Interviewer: What are the two sequences?

The target, small ribosomal subunit protein bS6 from Fusobacteriales: MRKYEIMYIINPTVLEEGREELVNQVNALLTSNGATIAKTEKWGERKLAYPIDKKKSGFYVLTTFEIDGTKLAEVESKLNIMESVMRYIVVKQD

The starting minibinder, 89 residues long: GPPTPEDREIRRRVRVQLVRIRRRHERPSPKHVLARAHIFFFAALGPDHPEAVALIKEFDALLKRPNPNAVSAAAIRDILNRAIAVVDQ

Modelled complex:
């Protein structure tokens, strides 16, 4: 078990209720793969340095968690098909 | 306007992550290193920082090469050093 952070950017066209649901879906994806969520931080809507998918902003979320690192490939495979997640990255904390 | 306390904390966290990525060993490929650095750096600064925008475009250009995994360790270290320097401003 190791500590990780995931940062992901939600499409700004997603309404507030949909953003909450998406954050819950990402956390459920993590916990269904054995993760323990330490903290979820909504950094909010921030201007993008340049457009992604023709959007000039995105809603940033940072979640810290612990997981068996061998499960990350499965988590990332599921994140790749979540259309409202414009970008994500998982970073090991240690 | 001046950065808020939250903006300063976000920039501090991004700096830590860029330093960790610069040490590289947990993810196996140059493409993954570049992509991770890019998204964190992208989050730290917006379009109002021309030096940061130019550097973000350099990250993008490296990632768009036919083989981003052939980007040298020296080139990766150079762009990470410059990204950290921009965040420190």
């Amino acid at each position: 078990m190791r500590k990780y952070e995931i940062m992901y950017i939600i499409n700004p066209t997603v309404l507030e209720e949909g953003r909450e649901e998406l954050v819950n879906q990402v956390n459920a994806l993590l916990t269904s793969n054995g993760a323990t969520i330490a903290k979820t931080e909504k950094w909010g809507e921030r201007k993008l340095a340049y457009p992604i998918d023709k959007k000039k902003s995105g809603f940033y979320v940072l979640t810290t968690f612990e997981i068996d690192g061998t499960k990350l490939a499965e988590v990332e495979s599921k994140l790749n098909i979540m259309e409202s997640v414009m970008r994500y990255i998982v970073v090991k904390q240690d | 306007g001046p950065p808020t306390p939250e903006d300063r904390e976000i920039r501090r966290r991004v700096r830590v992550q860029l330093v960790r990525i610069r040490r590289r060993h947990e993810r196996p490929s140059p493409k993954h290193v570049l992509a991770r650095a890019h998204i964190f750096f992208f989050a730290a600064l917006g379009p109002d920082h021309p030096e940061a925008v130019a550097l973000i475009k350099e990250f993008d250009a490296l990632l768009k090469r036919p083989n981003p995994n052939a980007v040298s360790a020296a080139a990766i270290r150079d762009i990470l050093n410059r990204a950290i320097a921009v965040v420190d401003q």

And where do they meet?

Designer: Binder helices 1 and 2 lie across the target's strands, around M7, W43, R46 and I89, while helices 2 and 3 meet the target loop carrying Y50. All structures and effects on binding here come from a model's predictions and interface scores, not from measurement.

Interviewer: What does R36→A do in helix 2?

Designer: It is superior by the score and becomes the parent sequence. The arginine has no stable partner, whereas alanine rests against target V91. Binder Q17 and R20 also engage target E5, and binder H32 hydrogen-bonds to the target's V90 backbone. Removing a long side chain probably lets the helices settle against the strands.

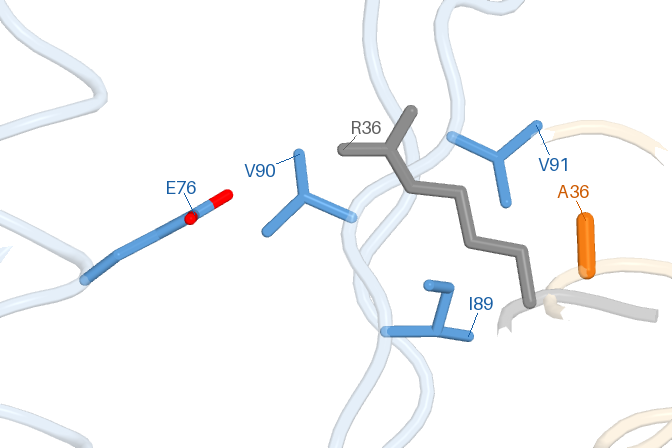
R36→A beside target E76, I89, V90 and V91, with the old side chain gray, the new one orange and target residues blue. In every panel, a dashed line is a polar contact in that particular model; some don't hold up in repeat predictions, and the text doesn't count them.

Interviewer: And I10→T/I39→A, in helices 1 and 2?

Designer: The score is level, so the parent sequence stays. Threonine keeps isoleucine's contacts with target W43 and R46 and adds a hydrogen bond to R46. Alanine retains only I89 from a target patch that includes M7 and I9. A gain may offset a loss, or both changes may be harmless.

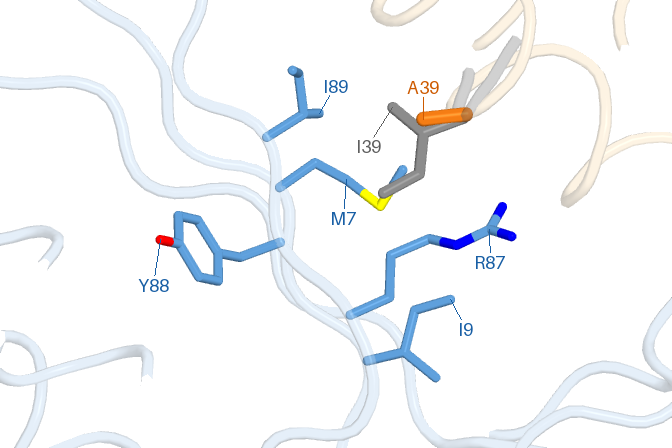
I39→A with target M7, I9, R87, Y88 and I89.

Interviewer: What about L45→Y, in the loop after helix 2?

Designer: This design is superior by the score and is carried forward. Leucine grazes target A49, and tyrosine only grazes K47 and A49, so the contacts don't explain the gain.

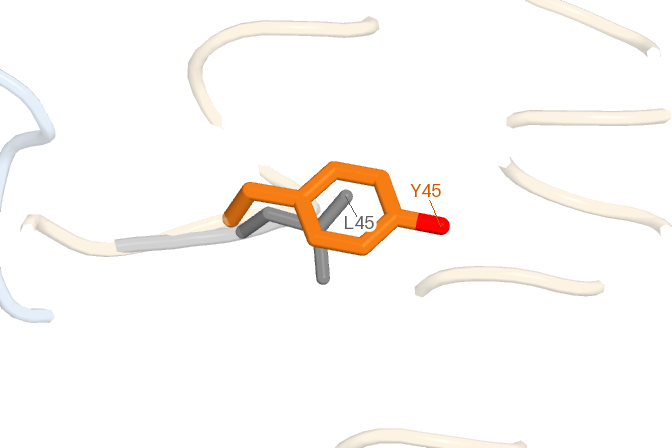
L45→Y, with no target residue close enough to draw.

Interviewer: How does A44→E/G46→I fare, on either side of that tyrosine?

Designer: By the score it is far inferior. Both positions only skim the target before and after, but the binder shifts, losing R20's salt bridge to target E5 and H32's hydrogen bond to target V90. The turn may need glycine's flexibility, though neither change is isolated here.

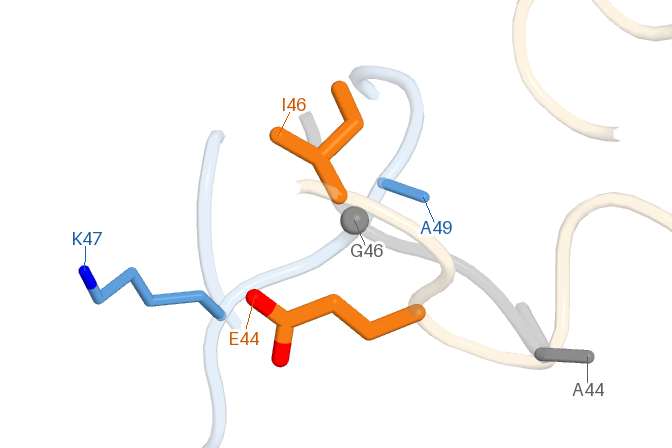
A44→E/G46→I near target K47 and A49, with the old binder laid onto the new pose.

Interviewer: And F42→E/A43→L, in helix 2?

Designer: That pair is inferior by the score. Phenylalanine lies against target L48, A49, Y50 and I52. Glutamate keeps only A49, although it hydrogen-bonds there and forms a salt bridge with target R87. Leucine reaches target M7 but loses alanine's backbone hydrogen bond to target R46. Either loss could be responsible.

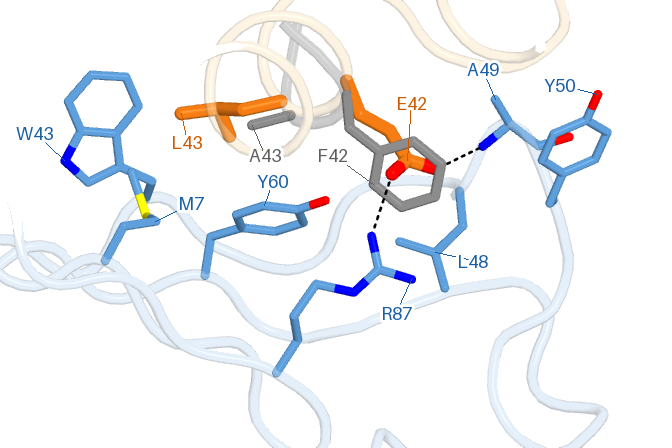
F42→E/A43→L among target M7, W43, L48, A49, Y50, Y60 and R87.

Interviewer: What happens with R13→Q in helix 1?

Designer: It scores about the same and isn't kept. Glutamine stays against target W43 but gives up arginine's salt bridge to target E41. That bridge may be dispensable, or new contacts from binder R24 to target Q93 and D94 may compensate.

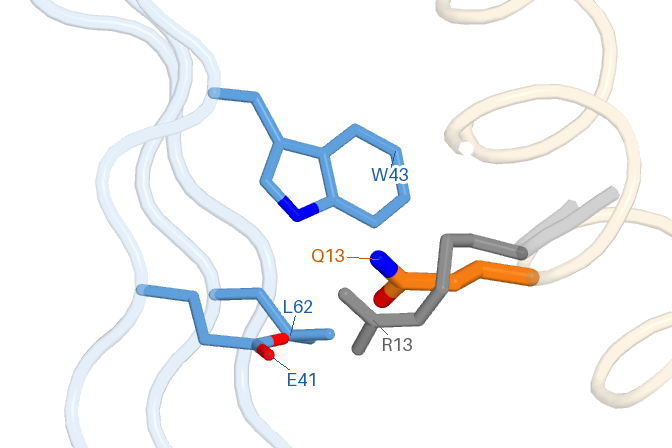
R13→Q with target E41, W43 and L62.

Interviewer: And F42→R on its own?

Designer: The score is comparable, and phenylalanine stays. Arginine gives up much of the ring's packing, but still touches target I52 and hydrogen-bonds to the target's Y50 backbone. This loop apparently accepts a long polar side chain too.

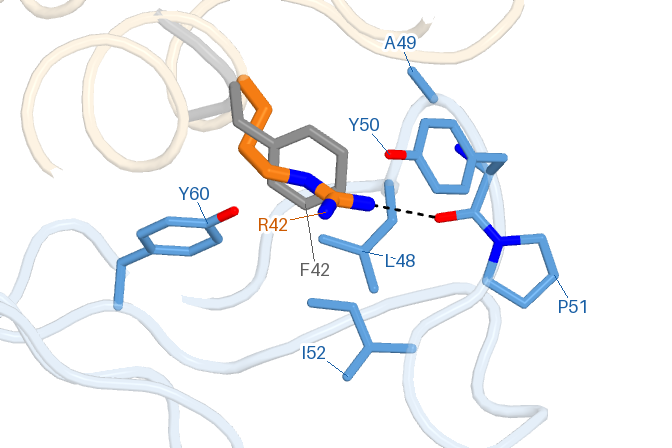
F42→R beside target L48, A49, Y50, P51, I52 and Y60.

Interviewer: What comes of I10→K/I39→T?

Designer: The design is inferior by the score. Lysine still meets target W43 and bonds to its backbone, but brings a positive charge near target R46. Threonine at 39 keeps only target I89. Since the design with alanine there tolerates a similar loss, repulsion at 10 is a plausible cause, though an unproven one.

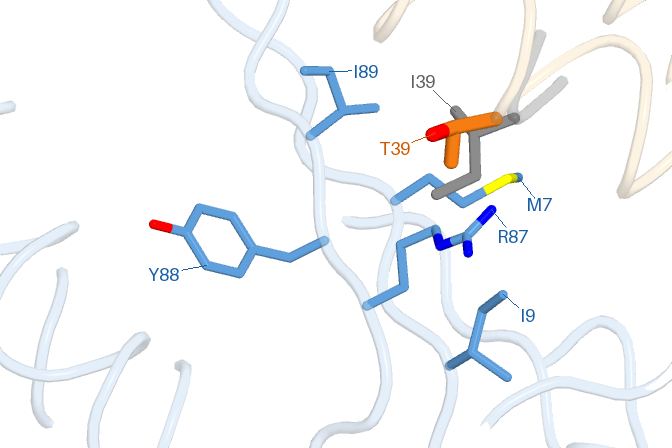
I39→T with target M7, I9, R87, Y88 and I89.

Interviewer: How about G46→E in the loop?

Designer: It scores as inferior to the parent sequence. Glutamate leans on target K47, which glycine only brushes, yet the added contact doesn't pay. Both designs replacing this glycine suffer, suggesting that the turn prefers a backbone shape glycine adopts easily.

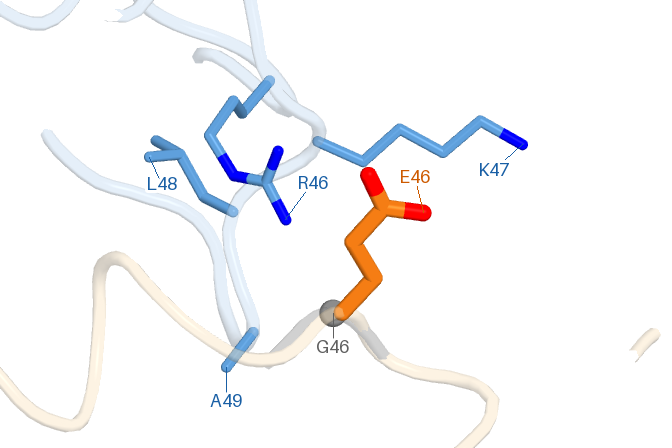
G46→E near target R46, K47, L48 and A49.

Interviewer: What does R13→K do?

Designer: Lysine is superior by the score and joins the parent sequence. Like arginine, it pairs with target E41 and lies against target W43. Elsewhere, binder E6 gains a salt bridge to target R46 and binder H32 meets target I89, so the benefit may be indirect.

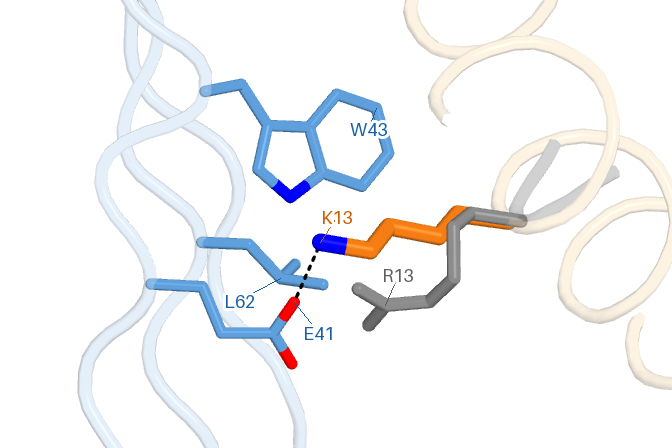
R13→K with target E41, W43 and L62.

Interviewer: And A43→W in helix 2?

Designer: By the score, it is inferior. The new tryptophan keeps alanine's contacts and adds target M7, but binder V14 and F40 lose touch with the target's W43. Bulk here seems to disturb neighboring packing, which also fits V14 losing that contact in the leucine design.

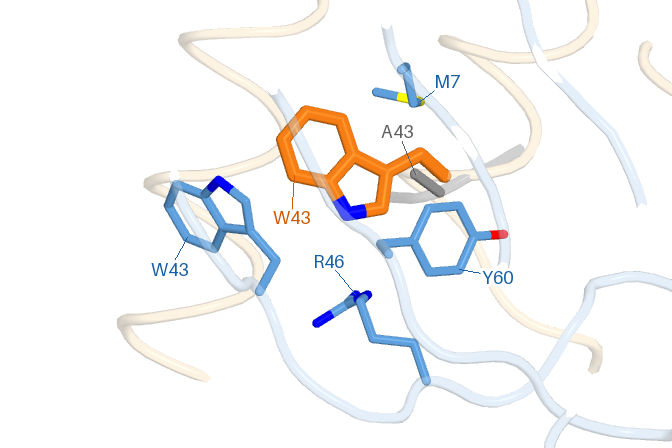
Binder A43→W among target M7, W43, R46 and Y60.

Interviewer: What about I10→L in helix 1?

Designer: Leucine is inferior by the score. Both isomers touch target W43 and R46, but the contacts recently gained by binder E6 and H32 disappear. Shape may matter: isoleucine and the tolerated threonine both branch next to the backbone, while leucine branches farther out.

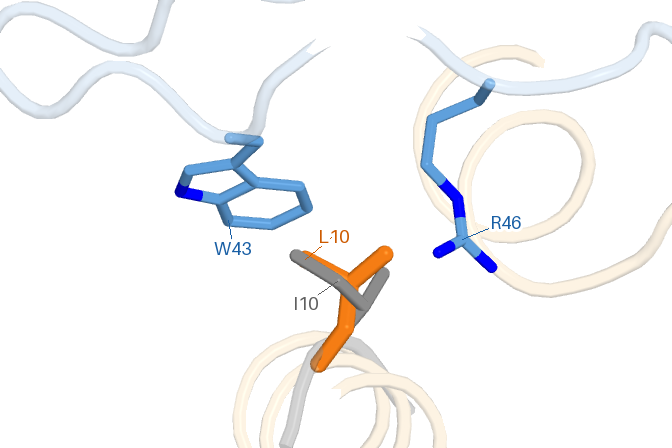
I10→L against target W43 and R46.

Interviewer: And I10→D?

Designer: That one is far inferior by the score. Aspartate forms a salt bridge with target R46, but binder D7 loses its own, and neither position 10 nor binder F40 now covers target W43. The design appears to sacrifice nonpolar packing merely to exchange one bridge for another.

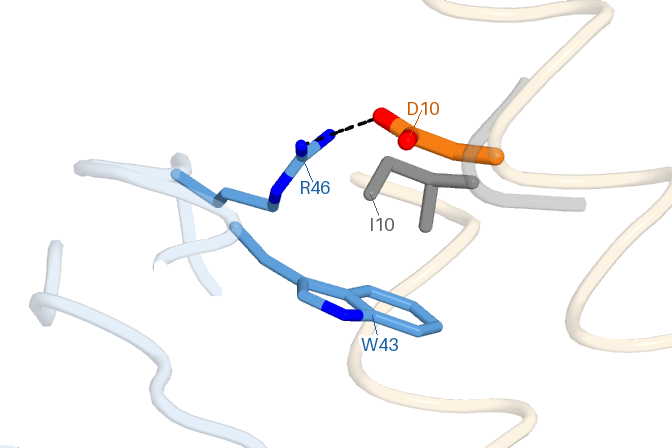
I10→D against target W43 and R46.

Interviewer: How does F42→R fare now that the parent sequence has K13?

Designer: Again the score is level, and the change is left out. Arginine replaces the ring's broad contact with a hold on target I52 and the Y50 backbone, this time also sitting near the like charge of target R87.

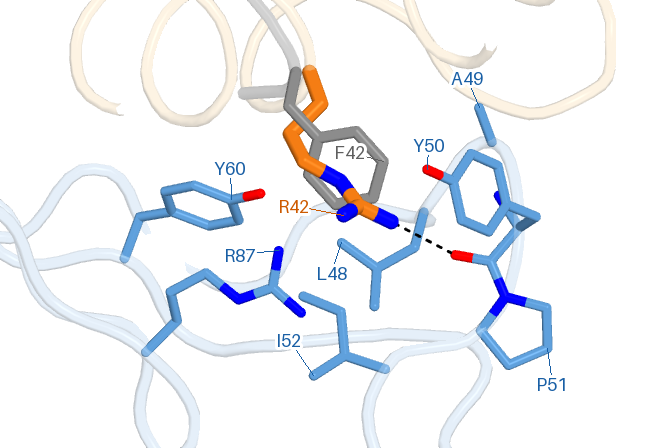
F42→R beside target L48, A49, Y50, P51, I52, Y60 and R87.

Interviewer: What of Y45→M/P47→F, both in the loop?

Designer: Together they are inferior by the score. Methionine, like tyrosine, hardly reaches the target. Phenylalanine rests on target A49, which proline only brushes, while binder E6 loses its bridge to target R46. Losing proline's rigidity or the earlier benefit of tyrosine could account for it.

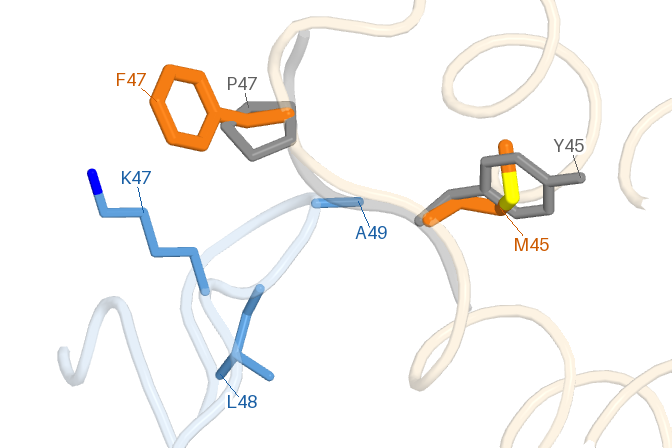
Y45→M/P47→F near target K47, L48 and A49.

Interviewer: And I56→L in helix 3?

Designer: It is far superior by the score and becomes the parent sequence. Leucine keeps isoleucine's packing against target Y50 and adds a backbone hydrogen bond to it. Binder V53 now meets target A49, and binder K57 meets Y50, although E6's bridge goes. Leucine generally suits helices better and may seat this one more snugly against the target loop.

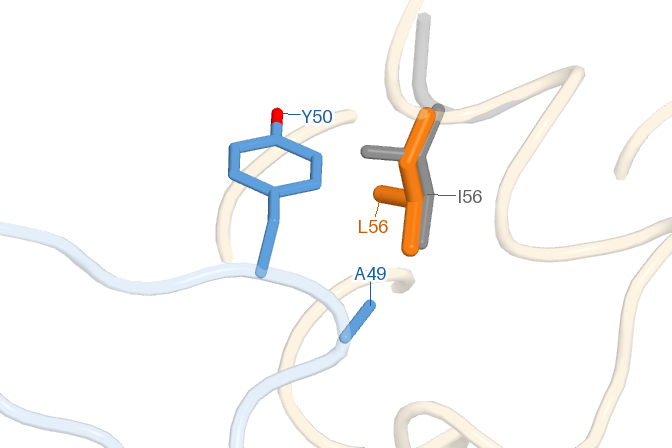
I56→L with target A49 and Y50.

Interviewer: What does P28→E/K57→R do, in the loop before helix 2 and in helix 3?

Designer: The pair is superior by the score and is kept. Proline has no lasting contact, whereas glutamate forms a salt bridge with target K92. Arginine lies against target Y50, as lysine does. Binder R24 also touches K92, despite the positive charges there and on target R2. Glutamate may ease that repulsion, but neither change can take sole credit.

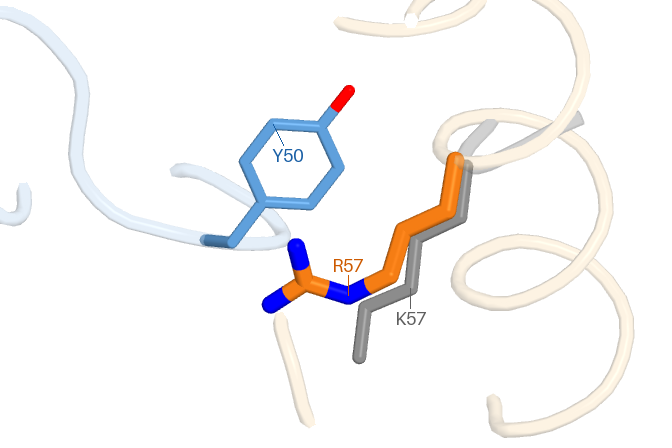
K57→R against target Y50.

Interviewer: Which design is best overall?

Designer: The one carrying R13→K/P28→E/R36→A/L45→Y/I56→L/K57→R. It is far superior to the start by the score, and its interface is predicted with confidence.

Its sequence is: GPPTPEDREIRRKVRVQLVRIRRRHERESPKHVLAAAHIFFFAAYGPDHPEAVALLREFDALLKRPNPNAVSAAAIRDILNRAIAVVDQ

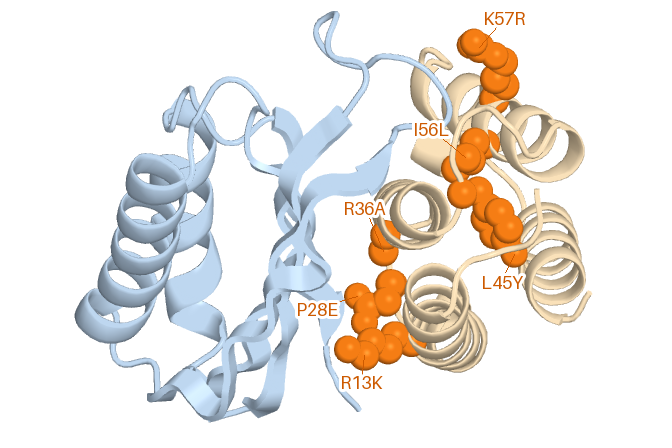
The final complex, with the target pale blue, the binder pale orange and side chains that differ from the start as orange spheres.

Interviewer: So what does this target want from a binder?

Designer: The predictions favor nonpolar cover over its strands, with binder I10 and V14 on target W43, and binder I39 and F40 around target M7, although alanine at 39 is tolerated alongside T10. They favor small residues at binder 36 and 43, glycine at 46 and tyrosine at 45. The target's Y50 loop is best met by leucine at 56, with phenylalanine or arginine at 42. Around that core, the best design pairs binder D7, K13, R20 and E28 with target R46, E41, E5 and K92, respectively.

The predictions disfavor charge or leucine at binder 10, bulk at 43 and replacing G46. An extra salt bridge is not expected to strengthen binding when it costs the packing around the target's W43.